# Fitting a minibinder to mannosylfructose-phosphate phosphatase

A protein surface that mixes greasy and charged side chains poses a chemical problem: a binder must cover the hydrocarbon without stranding polar groups away from water. Here that surface belongs to mannosylfructose-phosphate phosphatase from Bacillales, and the binder has 66 residues.

Target sequence: MNEKMLTFPYLKPRVLATDLDNTIVSDKVPHTDLWETLALENTSLIYITGRYRQSAIDLIEREQLPKPDILICDVGASIYLGPSYELDQEWASNIKQEDFEQVNTIAKSIDIARQPIDTPWRLAYFASELQVQILKKAIKQHNLAVDLIFSSERDVDILPANINKGAALKYVLNKCNYDGEVVVAGDSENDLSLFNLGYPAIAVGNACDAILALSQNDHIHYAKGHASAGVKEIWERLYTPLSQKIQ

Starting binder: MIVFQSSKYRLERDPDSDLESDDPDAMPYIIYRYKPEYGDFQEIGDFALTPAELEEQLRLLRKESQ

Co-folded model of the target and the binder:
């Protein structure tokens, strides 16, 4: 058997697949107490962020977060493996960008500002709700093969059709042949695709209205705590033996 | 026919448009934005809107025009 450049890691019996900003990292809530609770000797980390690669790496280093086994960036459009954060070429080969130029032309015509970010994997804009409505209609009218995610009342991500955080996580878990326990965590509209996968999901106390609207789904757990405190709260609920809860 | 206008935006109903829609209740509209570099309103899009979508469009136009 020839050596392959297959770099997908062996994942531990539990996985936390989590957004970073406002889910783990917060100005007001320190994340330092979370990591012991997760029991990292038995839990693998998958970070799933809207940030592009270098921005995500800078955040991990600045905040001294544990290094993940897998880093998913660009709202799912790019996947990076191992401690060197090498791009998964198979996923990248599926990124169809043929309609990005036309989307950008439309966005310019309606004065939508492009975010100053360094990534080839998605288009990112600052836009109002009105501009988003106009852009969505134009995308549909021209049958463009892209998806639009509007989040935080300001941020627009244009991704190739069917590329999102949920799709990327599903792909990664399949590549790892993973059959262990998965918990997802998030706070904003670009995390909806994670919540819809059917894994136990943690909605942190600061989650957006779109996530709160999912309240009739039994697999979604709504924390009172914000950010990492909410993740810790629900993780303990899921994994703390009943005898300990009674005390 | 102009159905909304502010110093920043104009929305016109365009019954002569050939814009297609799957919804028989949808009517075509043209949205304009005032552009200082032209000194006038310029078309920035056209869409078919149902009555419910029109009400939402008007809400957003009023919000963005304040």
């Amino acid at each position: 058997m020839n050596e392959k450049m297959l770099t997908f890691p062996y994942l531990k019996p539990r996985v936390l697949a989590t957004d970073l900003d406002n889910t783990i990292v917060s100005d007001k809530v320190p994340h330092t107490d979370l990591w012991e609770t997760l029991a990292l000797e038995n839990t693998s980390l998958i970070y799933i962020t809207g940030r592009y690669r270098q921005s995500a790496i800078d955040l991990i280093e600045r905040e001294q977060l544990p290094k993940p086994d897998i880093l998913i960036c660009d709202v799912g459009a790019s996947i990076y493996l191992g401690p060197s954060y090498e791009l998964d070429q198979e996923w990248a080969s599926n990124i169809k960008q043929e309609d990005f130029e036309q989307v950008n032309t439309i966005a310019k015509s309606i004065d939508i500002a492009r975010q100053p970010i360094d990534t080839p994997w998605r288009l990112a804009y600052f836009a109002s709700e009105l501009q988003v409505q106009i852009l969505k209609k134009a995308i549909k009218q021209h049958n463009l093969a892209v998806d639009l995610i509007f989040s935080s009342e300001r941020d627009v991500d244009i991704l190739p059709a069917n590329i999102n955080k949920g799709a990327a996580l599903k792909y990664v878990l399949n590549k790892c042949n993973y059959d262990g326990e998965v918990v997802v965590a998030g706070d904003s509209e670009n995390d909806l695709s994670l919540f819809n996968l059917g894994y136990p999901a943690i909605a942190v106390g600061n989650a957006c209205d779109a996530i709160l609207a999912l309240s009739q789904n039994d697999h979604i757990h709504y924390a009172k705590g914000h950010a990492s405190a909410g993740v810790k709260e629900i993780w303990e609920r899921l994994y703390t033996p009943l005898s300990q809860k009674i005390q | 026919m102009i159905v909304f206008q502010s110093s920043k935006y104009r929305l016109e109903r365009d019954p002569d448009s050939d814009l297609e829609s799957d919804d028989p209740d949808a009517m075509p509209y043209i949205i304009y934005r005032y552009k200082p570099e032209y000194g006038d309103f310029q078309e920035i899009g056209d869409f078919a809107l149902t009555p419910a979508e029109l009400e939402e469009q008007l809400r957003l136009l009023r919000k963005e025009s304040q």

All structures and binding outcomes here are computed, not measured. Each variant is made from the best design so far, called the template, and replaces it only by scoring higher. Mutations always refer to the binder.

## I31V+E64S

What do smaller side chains in strand 3 and the helix do?

Prediction: I31V+E64S scores below the template. Neither binder can be placed reliably on the target, so contacts offer no explanation.

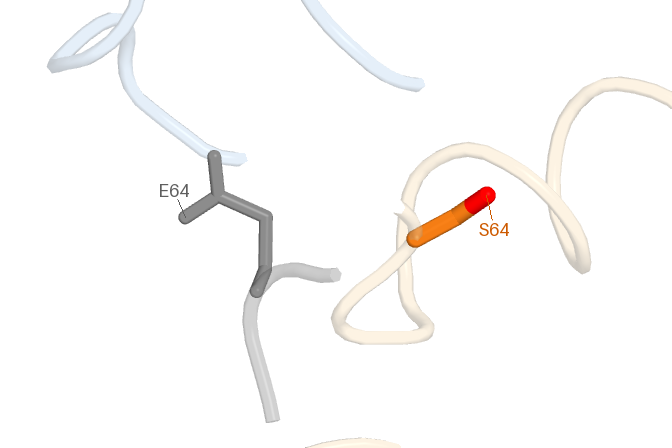
E64S, with the old binder laid onto the new pose, the old side chain gray and the new orange; target residues, blue in close-ups, are too distant to appear. Dashes in these pictures mark polar contacts in a single prediction; some don't hold up in repeat predictions, and the text doesn't count them.

## Q57L

What if a helix glutamine becomes leucine?

Prediction: Q57L underperforms in silico. Trading an amide for hydrocarbon leaves the binding mode unresolved.

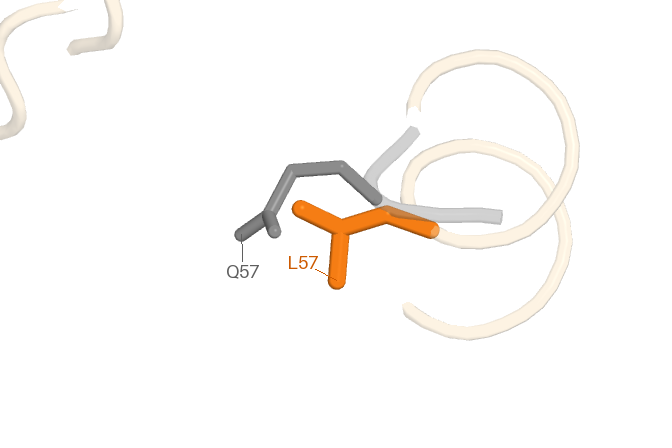
Q57L, with the old binder overlaid on the new pose and no target residue within range.

## I44L

Does branching matter in strand 4?

Prediction: I44L is expected to reduce affinity. The two side chains are isomers, but without a dependable complex the cause is unclear.

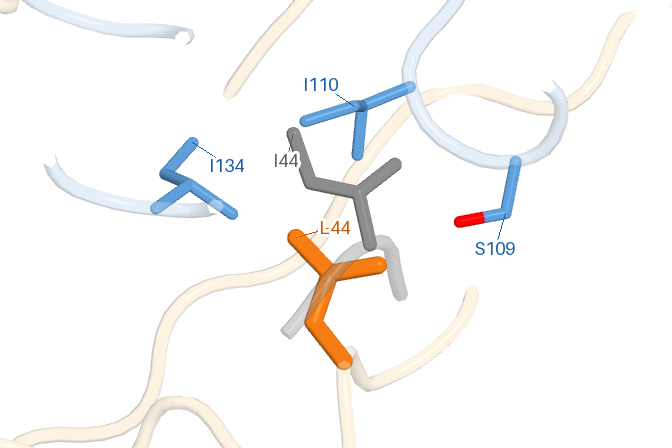
I44L with target S109, I110 and I134.

## E56Q

What comes of neutralizing a helix glutamate?

Prediction: E56Q comes out behind. The amide keeps roughly the acid's shape, and the docking stays uncertain.

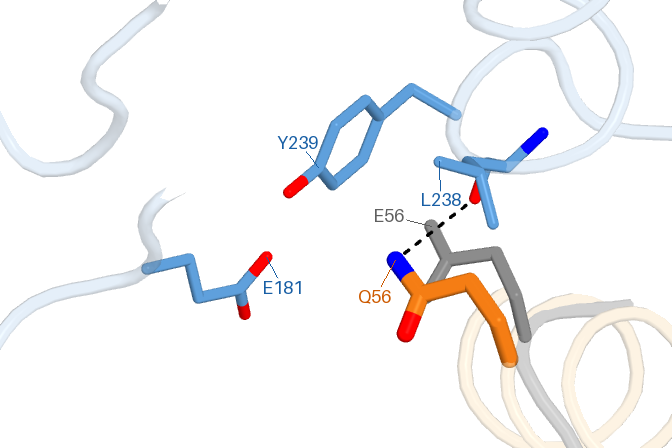
E56Q with target E181, L238 and Y239, the old binder overlaid on the new pose.

## A52E+Q57L

How does the helix respond to an added acid and a leucine?

Prediction: By the score, A52E+Q57L is inferior. Again there are no trustworthy contacts to interpret.

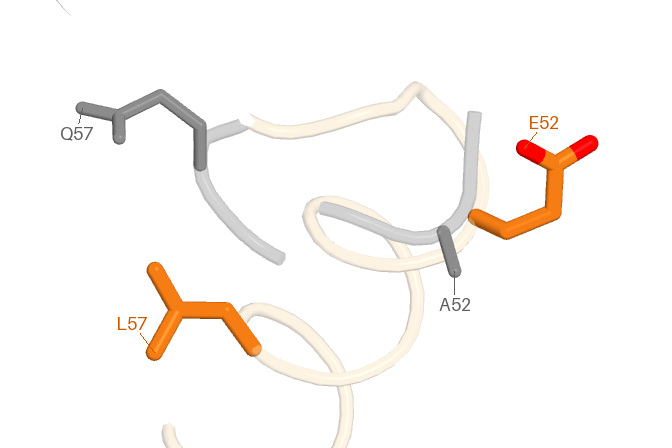
A52E+Q57L, with the old binder overlaid on the new pose and no target residue nearby.

## I44F+E64T

What about a ring in strand 4 and a threonine in the helix?

Prediction: I44F+E64T scores below the template. The binder's placement remains doubtful, and the two effects cannot be separated.

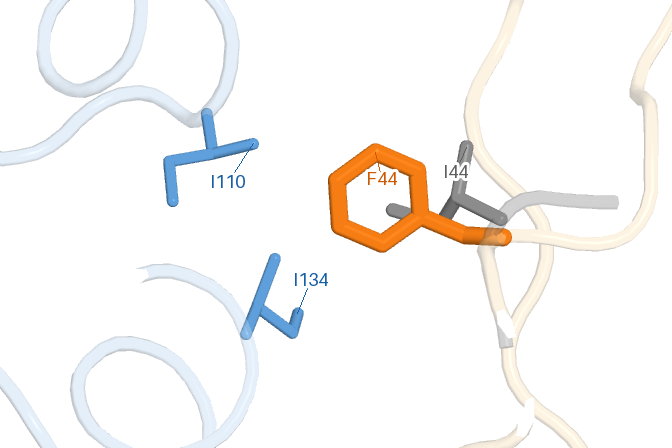
I44F with target I110 and I134, the old binder overlaid on the new pose.

## L60Y

Does tyrosine suit helix position 60?

Prediction: Lower affinity is expected for L60Y. The larger, more polar side chain brings no well-defined binding mode.

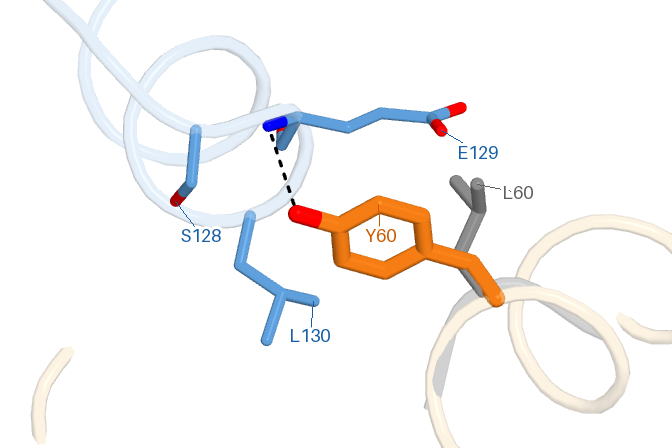
L60Y with target S128, E129 and L130, the old binder overlaid on the new pose.

## R33Q

What happens when a strand 3 arginine becomes glutamine?

Prediction: R33Q comes out far ahead and becomes the template. The binder now docks convincingly, with Q33 grazing target S109, I110 and D111. Such light contact does not explain so large a gain. Arginine's length or charge may have been a poor fit here, despite the nearby acid.

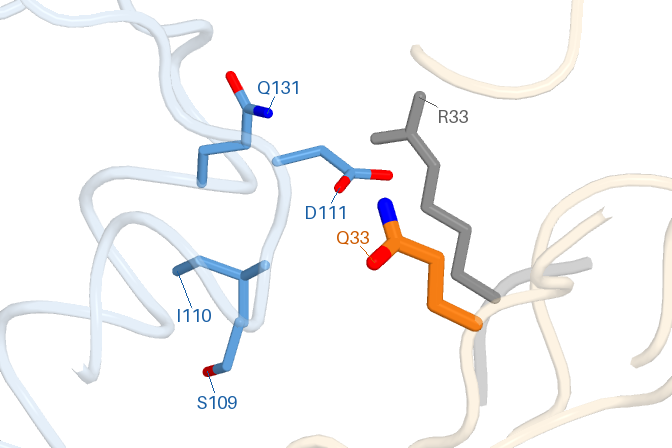
R33Q with target S109, I110, D111 and Q131.

## I44M+F47H

How do methionine and histidine fare in strand 4?

Prediction: I44M+F47H underperforms badly in silico. In the template, I44 rests on target I110, and F47 lies against target I134 and K137; the variant has no reliable placement. A more flexible chain and a more polar ring may weaken this hydrophobic patch, though neither can be blamed individually.

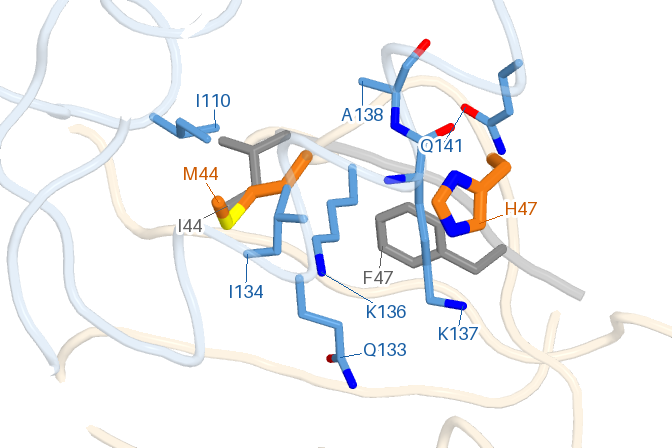
I44M+F47H overlaid on the earlier pose, with target I110, I134, K137, A138 and Q141.

## Q33L+Q57L

What if two interface glutamines become leucines?

Prediction: Q33L+Q57L scores far below the template. Binder Q33 had brushed target S109 through D111, and binder Q57 had hydrogen-bonded to target Q133. Leucine cannot make that bond, and the docking becomes uncertain, but the pair does not reveal which mutation is responsible.

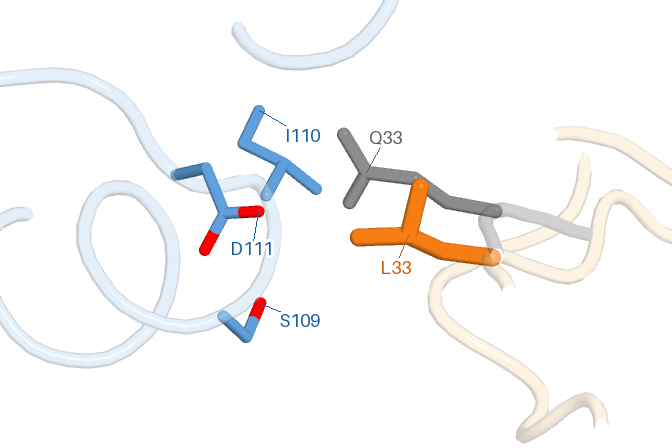
Q33L overlaid on the earlier pose, with target S109, I110 and D111.

## K35L

How does leucine compare with lysine in strand 3?

Prediction: K35L is expected to reduce affinity sharply. Binder K35 donates a hydrogen bond to the backbone of target S109 and forms a salt bridge with target D111. Leucine can do neither, which may be why the modelled complex loses definition.

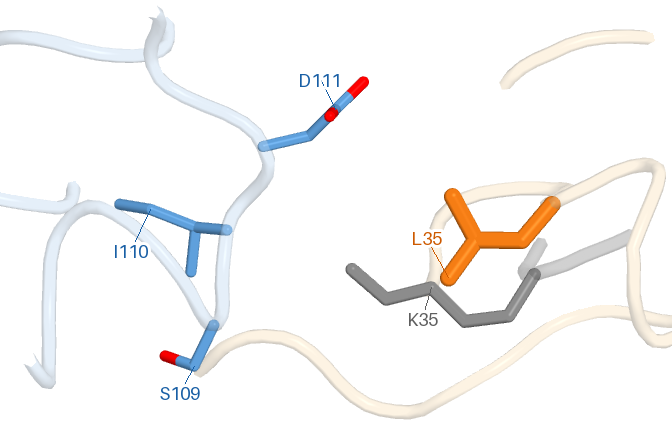
K35L with target S109, I110 and D111.

## L49Y

Does tyrosine suit position 49 in strand 4?

Prediction: L49Y is far superior by the score and joins R33Q in the template. Where leucine scarcely reached target K137, tyrosine packs against it, plausibly using its flat ring to cover lysine's hydrocarbon stem.

Nearby binder residues gain contacts too. The A48 backbone hydrogen-bonds to target K137, E53 forms a salt bridge with the same lysine, and F47 meets target A138.

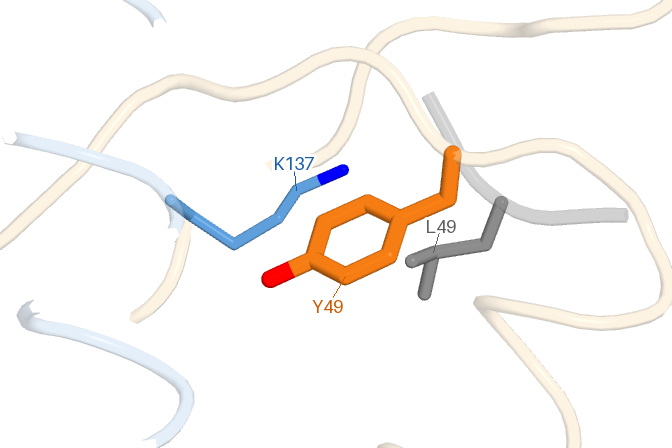
L49Y with target K137.

## K35Y

What does tyrosine do at position 35?

Prediction: K35Y comes out far behind. It keeps the hydrogen bond to the target S109 backbone but loses the packing and salt bridge with target D111. Binder Q33 also loses its contacts with target I110 and D111. This wider loosening seems to outweigh relief of a close approach between two acids, binder E37 and target D111.

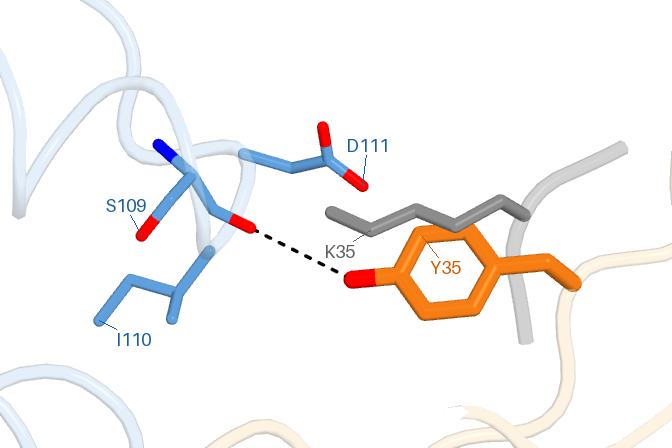
K35Y with target S109, I110 and D111.

## I31V

What difference does one carbon make in strand 3?

Prediction: I31V underperforms in silico. Isoleucine sits against target I134, which valine only skims, and binder Q33 stops packing against target D111. A new hydrogen bond from the binder's A48 backbone to target Q141 apparently does not compensate.

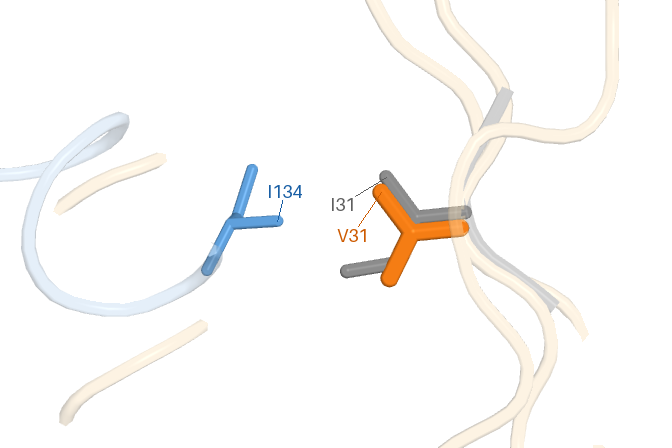
I31V with target I134.

## Y49D

What if an acid faces target K137?

Prediction: A large drop in affinity is expected for Y49D. The ring that lay against the lysine is gone, and the binder no longer docks reliably. Together with the leucine result, this suggests that broad packing matters more here than opposite charge.

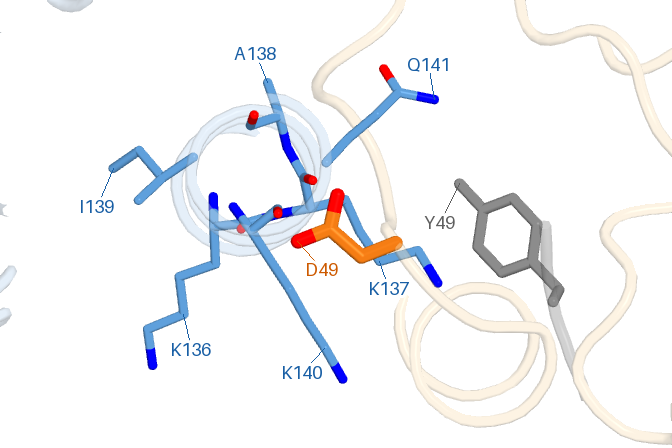
Y49D overlaid on the earlier pose, with target K136 through Q141.

## Q33Y

How does a ring fare at position 33?

Prediction: Q33Y scores about level with the template and is not carried forward. Glutamine's hydrogen bond to the target I110 backbone gives way to one with target D111, and tyrosine packs against both residues. Other shifts may cancel out: binder Y9 gains contact with target I134, for example, while binder F47 loses it.

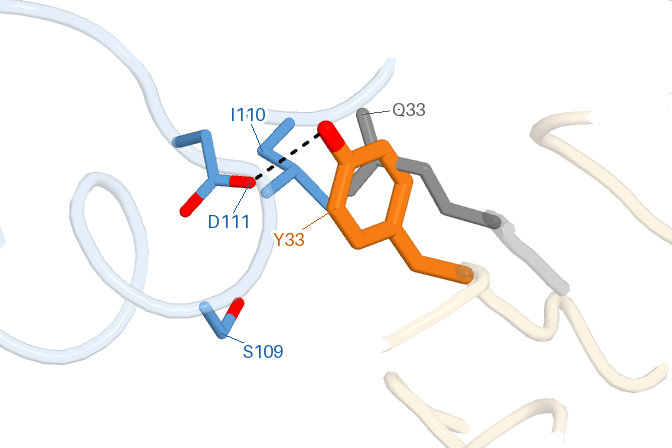
Q33Y with target S109, I110 and D111.

## Q33L+Q57I

What about leucine at 33 with isoleucine at 57?

Prediction: Q33L+Q57I outperforms the template in silico and replaces it. Binder L33 gives up the hydrogen bond to the target I110 backbone but packs against target I110 and D111. Binder I57 settles on target L130, which glutamine only grazed. Binder K35 loses its packing and salt bridge with target D111, while binder E37 no longer crowds that acid.

Added hydrophobic contact plausibly drives the gain, though neither mutation is isolated. The earlier Q33L+Q57L differed at both 49 and 57, so the contrast cannot be assigned to isoleucine alone.

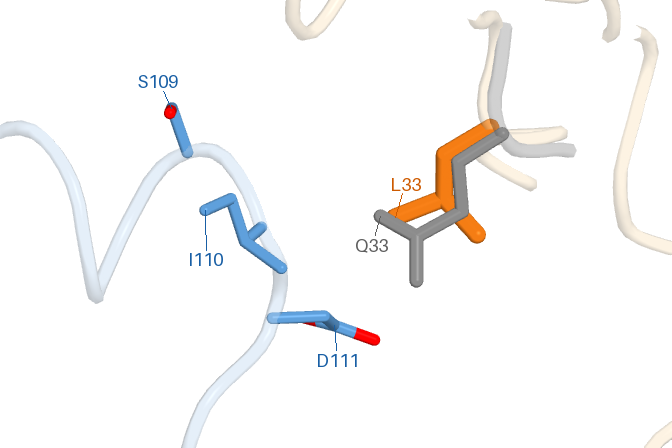
Q33L with target S109, I110 and D111.

## R33L+L49Y+Q57I

The best design overall carries these three mutations and scores far above the start.

Final binder: MIVFQSSKYRLERDPDSDLESDDPDAMPYIIYLYKPEYGDFQEIGDFAYTPAELEEILRLLRKESQ

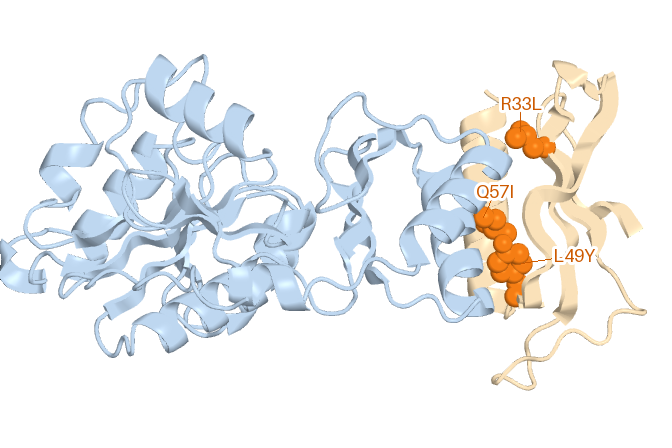
The final complex, with the target pale blue, the binder pale orange and side chains that differ from the start as orange spheres.

## What this target wants

The predictions favor hydrophobic cover for target I110, L130 and I134. On the binder, L33 and I44 cover the first; Y9, I57, L60 and L61 the second; and I31 and F47 the third. Target K137 is best served by a combination of binder groups: the Y49 ring, the A48 backbone and the E53 acid.

Polar contacts complete the modelled interface. Lysine is preferred at binder position 35, where it bonds to the target S109 backbone, although its salt bridge is absent from the best design. Binder R59 and K63 pair with target E129, but neither was varied.

The predictions argue against arginine at 33, valine at 31, leucine or tyrosine at 35, aspartate at 49, and methionine at 44 combined with histidine at 47. They favor side chains that fit the surface closely, and a nearby opposite charge is not by itself a reason to choose a charged residue.